The target was the FG-GAP repeat protein from Chryseobacterium.

Target sequence: MKNTLLIFLVFSSLNIYAQQKNNTEHFTVRVREEMGDLNRDGLQDKVILTMDTVDVQQPLKLQIFLLQSNRKLRLEFSSKEVFNPQYPNGKYGGDQVPSALIENGNLILYCEIKDVKEYYTFRYQNGKFELIQISKIVWDGKDTTTETKFDLVKGEKTEVSQLLGSEKKKKKKPTKIALKALPTLLNFRYPENQLE

Starting minibinder sequence: GRKLIYKEYIDDAELYVKVYLYRDKEKDIYIFEAKPRDPGTDPNLIVDYLLERAEDVANAQGYKDFDVEEEYDPDTGTVTLYVKLKGKK

Modelled complex:
């Protein structure tokens, strides 16, 4: 057990947040940070992804803070359940640590799995981060990219292919997605495997 | 003017950038703009990546080669390549 701690000296040599004797969580390693406007109020909000490297599974926590007009950050979302631990059951096999991006007022969670780039777009509205779009992009390794887009607001799946450097896009006829309600970040588990 | 034709995000161990590809038909060029998350990102890593993208575009468009001009903004770390294809196959 002490020999395991020597392997991680770079990440855990100090307790930065003061000793809380009743708190066993150690989400002290920041692995992702992004700033941008999530609620379209013109103020810079913050998204952080932290890891607990003391826990043998190295779980991840996603936290989202909204900057208020009084210049204080309000914690709007916090969950350890969005992403799988990096070492599930204490073994290798966790997913790649995803990127968090803020673009056009939306939160985008992104990673590349087996040469497929996957983007999950969340819109903040009325206290909720709703999943509004999934995009999967594949390059054939030669000259063509293909994007499969799931527009969850419209309930449509589209596939668009594009030759590199061309403005022309080849679009397949849209198909329908059967969806009762938009998933939210609270009930979402990365990576999503339900849509094909 | 330039018209956006492609956008991607790159998350490699040493390279985290947003890449935009524009077409400017009036100047007959392609513009590759890469904006790193960390402004201190080594611009040579970005240039090397964008040159590979420029080669992919040239091949897809049926050209043998290209000329390039490089632009670097040290405040943001942004690298821009202005690419003119040449030597149509």

All structures and binding effects described here were computed rather than measured.

## Trial 1: Y16F and R23K

Under Y16F and R23K, the binder's predicted affinity hardly moved. On the second strand, Y16 had only grazed target S99, A100 and L101, while F16 sat more firmly against S99 and L101. K23, like the arginine before it, stayed at the fringe near target E167. Neither mutation was kept.

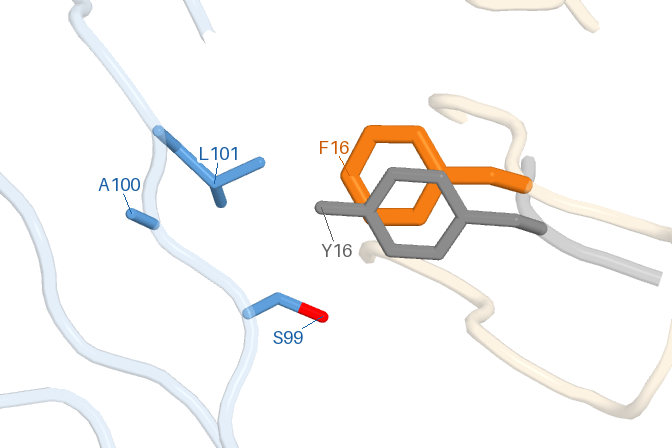
Y16F, with the old side chain in gray, the new one in orange, and target S99, A100 and L101 in blue. In every panel, a dashed line is a polar contact in that particular model; the text follows the consensus of the predictions, so the two can differ.

## Trial 2: K3R and K18I

With K3R and K18I, computed affinity roughly matched that of the starting design, which stayed in place. K3, on the first strand, had formed a salt bridge with target E167, whereas R3 only brushed it. Position 18 made no lasting target contact as either residue, and binder E8 gained packing against target K117. The lost bridge may have been dispensable or offset by that gain.

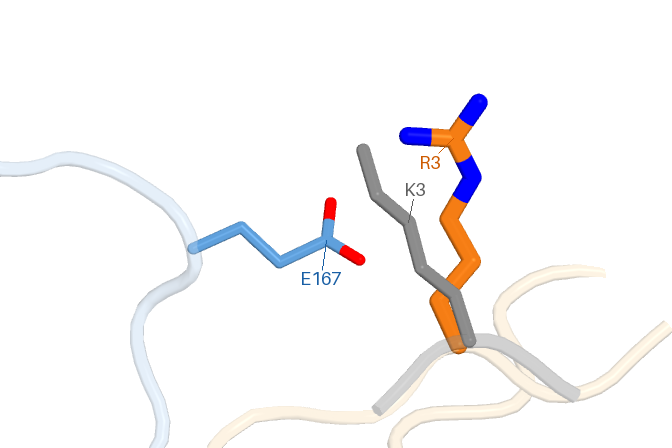
K3R beside target E167.

## Trial 3: D11W and A60R

D11W and A60R were expected to weaken binding greatly and were dropped. Loop residue D11 had made a salt bridge with target R32 and a hydrogen bond with S99. A60, on the first helix, had nestled against target D143, L163 and L164. The variant could not be placed reliably on the target. Lost polar contacts or crowding by either large side chain could have been responsible.

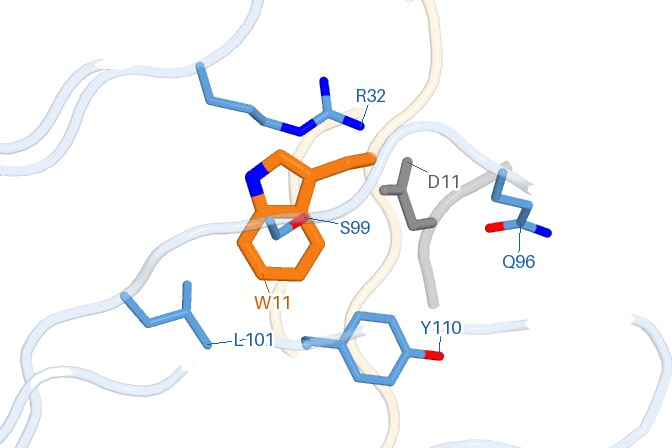
D11W among target R32, Q96, S99, L101 and Y110.

## Trial 4: Y9A and Y16P

For Y9A with Y16P, the predicted consequence for binding was a large loss, and no dependable binding arrangement emerged. Alanine removed the first-strand ring that had lain against target L101, Y110 and Y119 and hydrogen-bonded to E103. Proline, which lacks a backbone amide hydrogen, may also have distorted the binder's second strand. The two effects could not be separated, and both mutations were discarded.

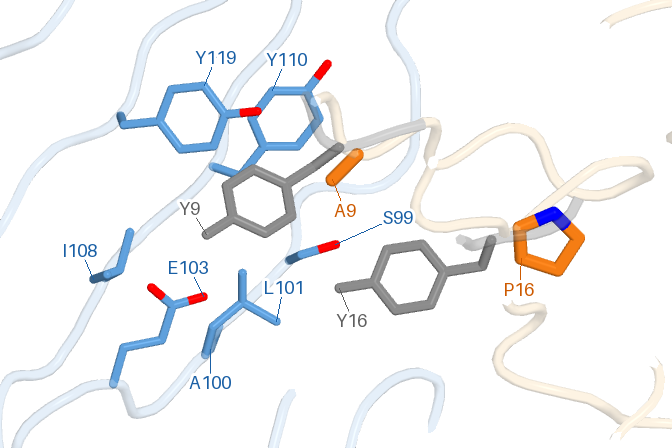
Y9A and Y16P with target residues including S99, L101, E103, Y110 and Y119.

## Trial 5: E14D

The E14D variant was predicted to bind about as well as the starting design and was not kept. This loop position had no consistent contact with the target before or after, so shortening the side chain while keeping its charge presumably changed little.

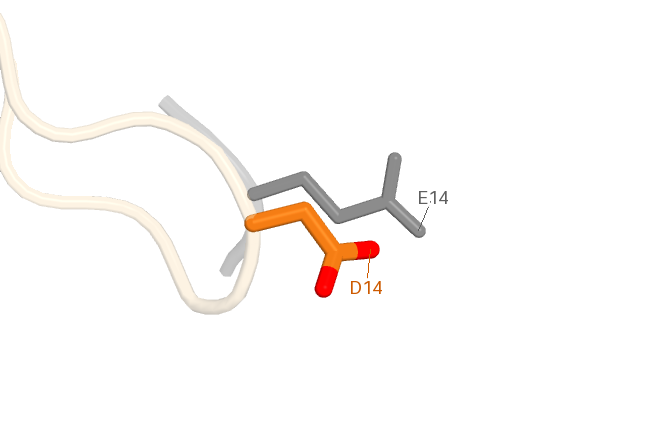
E14D, with no target residue near enough to be drawn.

## Trial 6: Y9F

The Y9F mutation left modelled affinity essentially intact and was not adopted. F9 still lay against target L101 and Y110 and also met S99, but the hydrogen bonds to target E103 and Y110 and the packing with Y119 were gone. This suggested that the tyrosine hydroxyl was dispensable as long as a ring covered this largely hydrophobic patch.

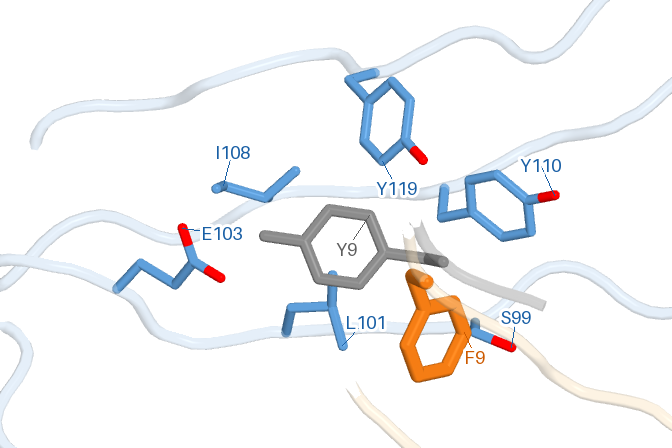
Y9F with target S99, L101, E103, I108, Y110 and Y119.

## Trial 7: Y20F and R53L

Under Y20F and R53L, predicted affinity stayed about level. Position 20, on the second strand, lost a faint contact with target E103. On the helix, R53 had made no stable target contact, while L53 just reached target L164, against which binder Y6 and V57 now also rested. The added hydrophobic contact brought no evident benefit, and the pair was set aside.

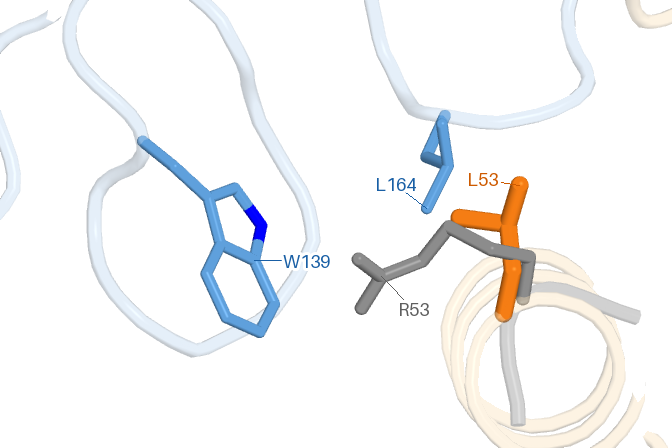
R53L near target W139 and L164.

## Trial 8: E8Q and Q61S

With E8Q and Q61S, computed affinity fell far below that of the starting design, and both were dropped. E8Q removed the first-strand charge that had paired with target K117. On the helix, Q61 had hydrogen-bonded to the backbone of target L164 and touched G165, and serine was perhaps too short to do the same. The variant's placement was uncertain, and either loss could have mattered.

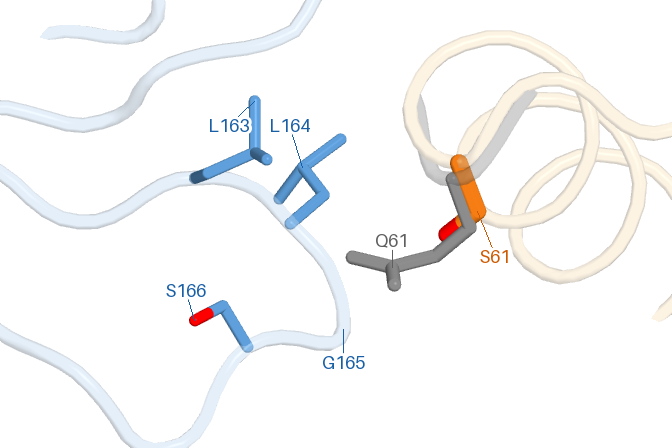
Q61S laid onto the earlier design's pose, with target L163, L164, G165 and S166.

## Trial 9: R37H

R37H was expected to weaken binding severely and was not kept. From a binder loop, R37 had formed a salt bridge with target E34 and a hydrogen bond to the backbone of A100. Histidine is shorter and mostly uncharged, so it probably could not replace those interactions, although there was no trustworthy model of the complex to confirm this. As a lone mutation, it tied the loss to position 37.

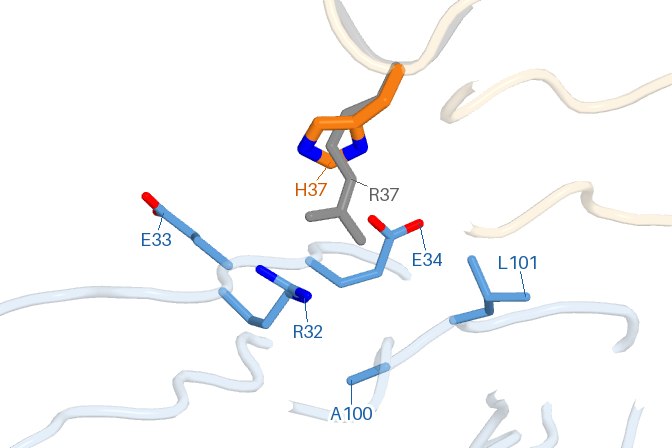
R37H laid onto the earlier design's pose, with target R32, E33, E34, A100 and L101.

## Trial 10: R37F and D56N

For R37F with D56N, the computed effect on binding was a large loss, with no well-defined complex, and neither was retained. Phenylalanine offered no charge for target E34 and no side-chain hydrogen bond donor. D56N neutralized a helix residue that had leaned on target W139. Given trial 9, losing the arginine seemed sufficient explanation, though a cost from D56N could not be excluded.

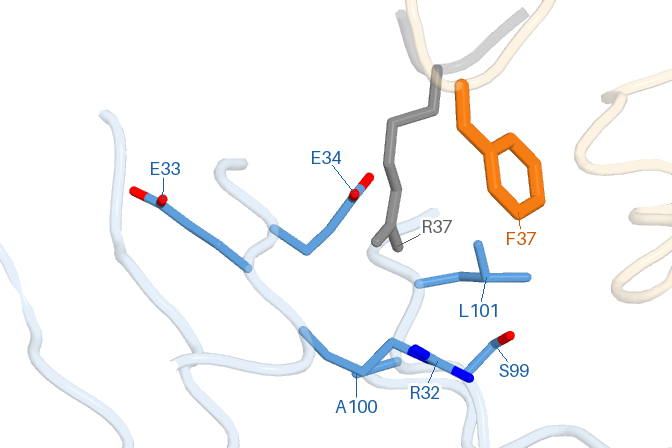
R37F laid onto the earlier design's pose, with target residues including R32, E34 and A100.

## Trial 11: D56R

The D56R variant was predicted to bind the target better and became the best design so far. D56 had contacted only target W139, while R56 lay against both W139 and L164. Arginine's long chain and flat, positive end plausibly suited this aromatic and aliphatic surface better than a short carboxylate did. The gain came even though binder R53 now sat near the like charge of target K117.

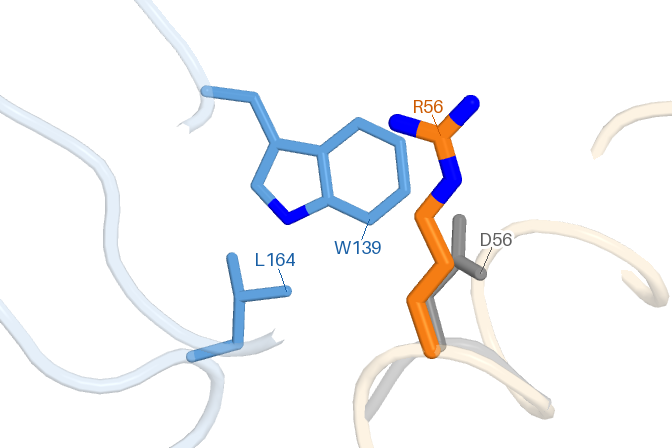
D56R with target W139 and L164, the old binder laid onto the new pose.

## Trial 12: Y30E and R56K

The Y30E and R56K mutations sharply compromised predicted affinity relative to the D56R design, which was retained. Y30, on the third strand, had covered target G165 and hydrogen-bonded to its backbone, a role glutamate might fill poorly. K56 kept the positive charge but lacked arginine's flat group, which may have suited target W139. No convincing binding mode was obtained, and neither mutation could be singled out.

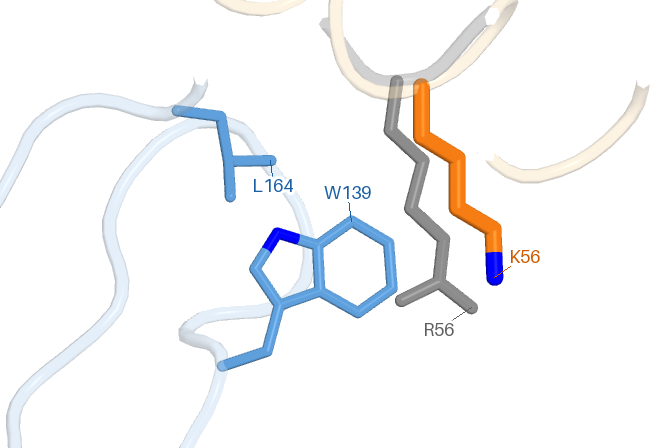
R56K laid onto the earlier design's pose, with target W139 and L164.

## Trial 13: Y9R and R56E

Under Y9R and R56E, modelled affinity moved downward from the best design so far, and the pair was dropped. R9 kept contact with target L101 and formed a salt bridge with E103, but gave up Y110 and Y119, while binder K7 lost its own bridge to E103. E56 only skimmed target W139 and L164. Thinner packing at both sites apparently outweighed new contacts from binder I5 to target Q162 and E167.

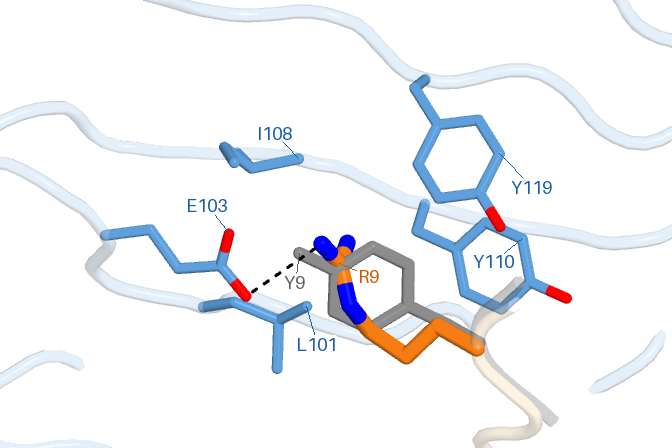
Y9R with target L101, E103, I108, Y110 and Y119.

## Trial 14: D11P and Y16N

With D11P and Y16N, predicted affinity rose far above that of the best design so far, and both were carried forward alongside R56. D11 had made polar contacts with target R32, Q96 and S99. The binder now shifted, seating P11 against target L101, Y110 and Y119, with a backbone hydrogen bond to S99. N16 lost the contact that Y16 had made with target S99.

Binder I5 gained contacts with target Q162 and E167, and binder I10 with target K117. In exchange, binder K7 and E8 lost their salt bridges and Y9 left target Y110. Proline may have stiffened the loop while filling the hydrophobic patch, and the smaller N16 may have allowed the shift, but neither was tested alone.

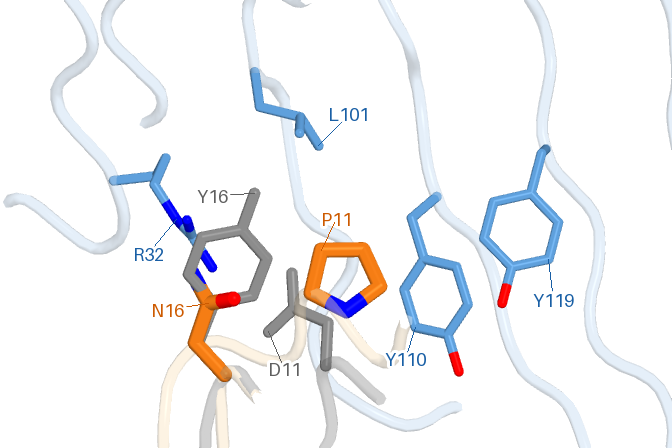
D11P and Y16N with target R32, L101, Y110 and Y119, the old binder laid onto the new pose.

## Trial 15: E14D

E14D, now made in the design carrying P11, N16 and R56, was expected to leave binding much as it was. Even after the binder's shift, neither acidic side chain engaged the target steadily from this loop position. The mutation was not kept.

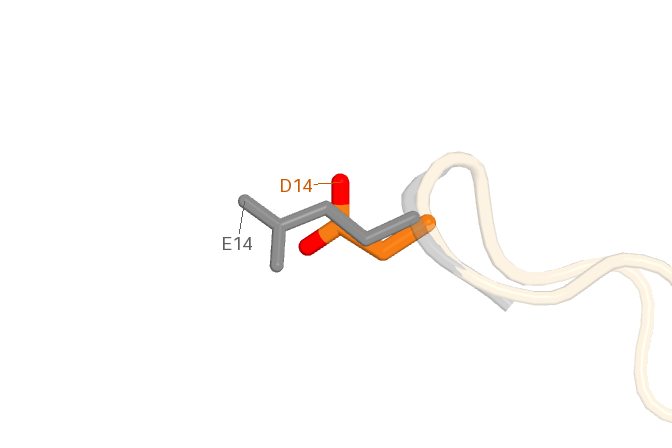
E14D, with no target residue within drawing range.

## Trial 16: R56Y and Q61T

For R56Y with Q61T, the predicted result was a large loss of binding, and both were discarded. In the best design so far, R56 lay against target W139 and formed a salt bridge with D115, which tyrosine could not supply. The short, branched T61 may have failed to reach the backbone of target L164 as glutamine had. These explanations remained tentative because the variant could not be positioned with confidence.

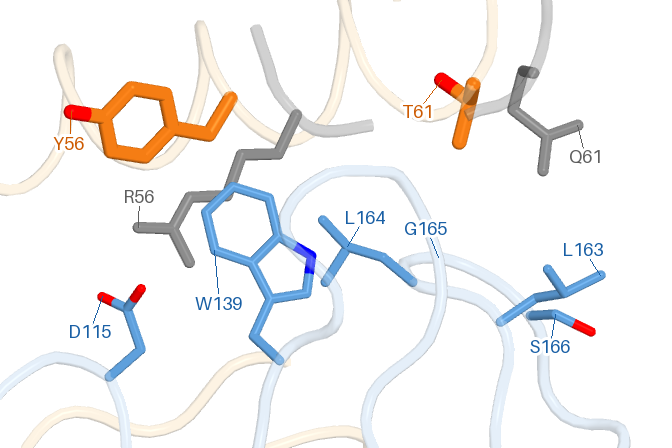
R56Y and Q61T with target D115, W139 and L163 through S166.

## Trial 17: Y9F and D12T

The variant with Y9F and D12T was predicted to bind better and replaced the best design so far. F9 preserved the tyrosine's contact with target L101 and its backbone hydrogen bond to Y119. In the loop, D12 had only approached target R32, V97 and S99, whereas T12 settled against Y110. Binder R37 gained a salt bridge with target E103 and a hydrogen bond to the I102 backbone, and binder R56 regained target L164. The new contact and the neutral result of trial 6 pointed toward D12T, but no variant isolated it.

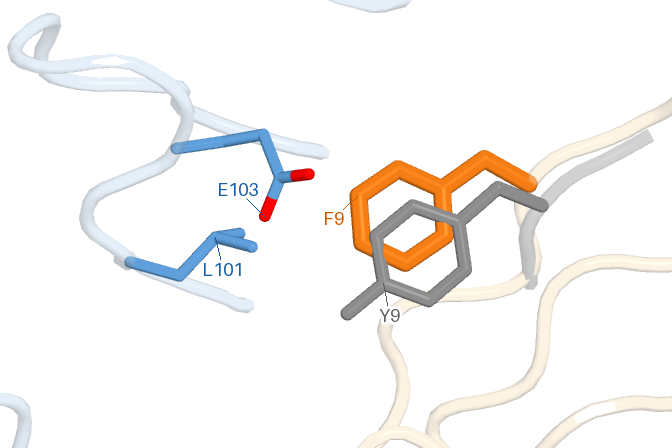
Y9F with target L101 and E103.

## Trial 18: P11W and Y30S

The P11W and Y30S mutations heavily compromised computed affinity and were not kept. W11 contacted target R32, S99, L101 and Y110, but lacked proline's packing with Y119 and its backbone hydrogen bond to R32. S30 no longer held target G165. Binder V57 moved against target L164 and G165, while binder K3 lost its bridge to target E167 and binder R37 its hydrogen bond to target I102. Disruption at either site could have explained the decline.

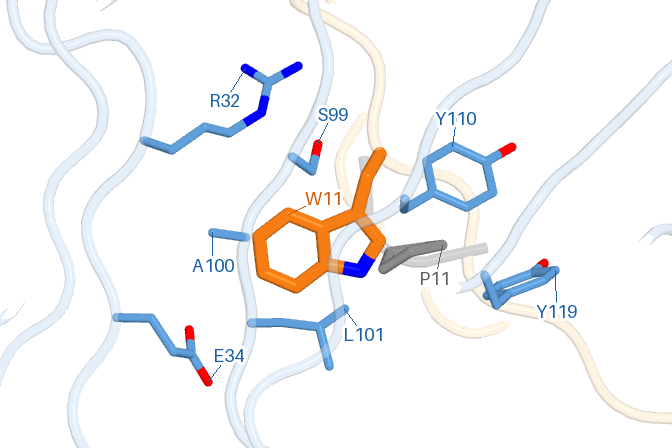
P11W with target residues including R32, S99, L101, Y110 and Y119.

## The resulting design

The best design overall carried Y9F, D11P, D12T, Y16N and D56R. It ranked far above the starting design in predicted binding, and its interface was modelled with confidence.

Final sequence: GRKLIYKEFIPTAELNVKVYLYRDKEKDIYIFEAKPRDPGTDPNLIVDYLLERAERVANAQGYKDFDVEEEYDPDTGTVTLYVKLKGKK

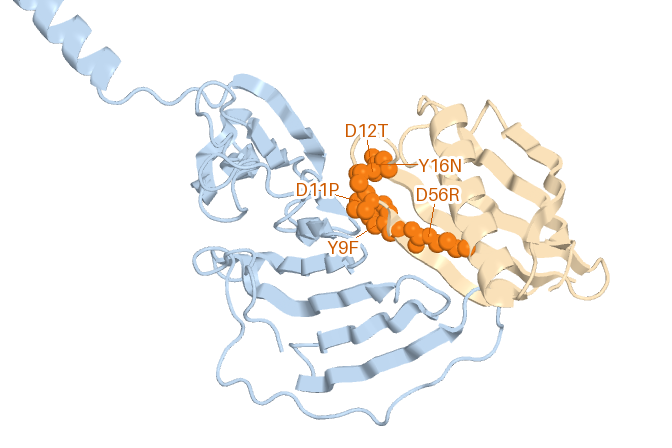
The whole final complex, with the target in pale blue, the binder in pale orange and the side chains that differ from the start as orange spheres.

## What this target wants from a binder

The predictions favored uncharged side chains over the target patch of L101, Y110 and Y119: an aromatic ring at binder position 9, with no need for a hydroxyl, proline at 11 and threonine at 12. The support for P11 came together with N16, and that for T12 with F9. They also favored arginine at binder position 37, facing target E34 and E103, and at 56, against target W139 and L164. Single mutations backed both preferences.

Along the target loop from L164 to E167, the favored designs kept binder Y30 and Q61 as hydrogen-bonding partners for the backbone, and a small A60. Every variant replacing one of these fared far worse, though each carried a second mutation. Binder K3 and K25 paired with target E167, and binder E8 with target K117, while positions 14, 20 and 23 tolerated conservative changes.

The predictions argued most directly against replacing R37 or placing an acid at position 56. Paired mutations also cautioned against tryptophan at 11, proline within the second strand, and loss of the ring at 9 or the charge at 8.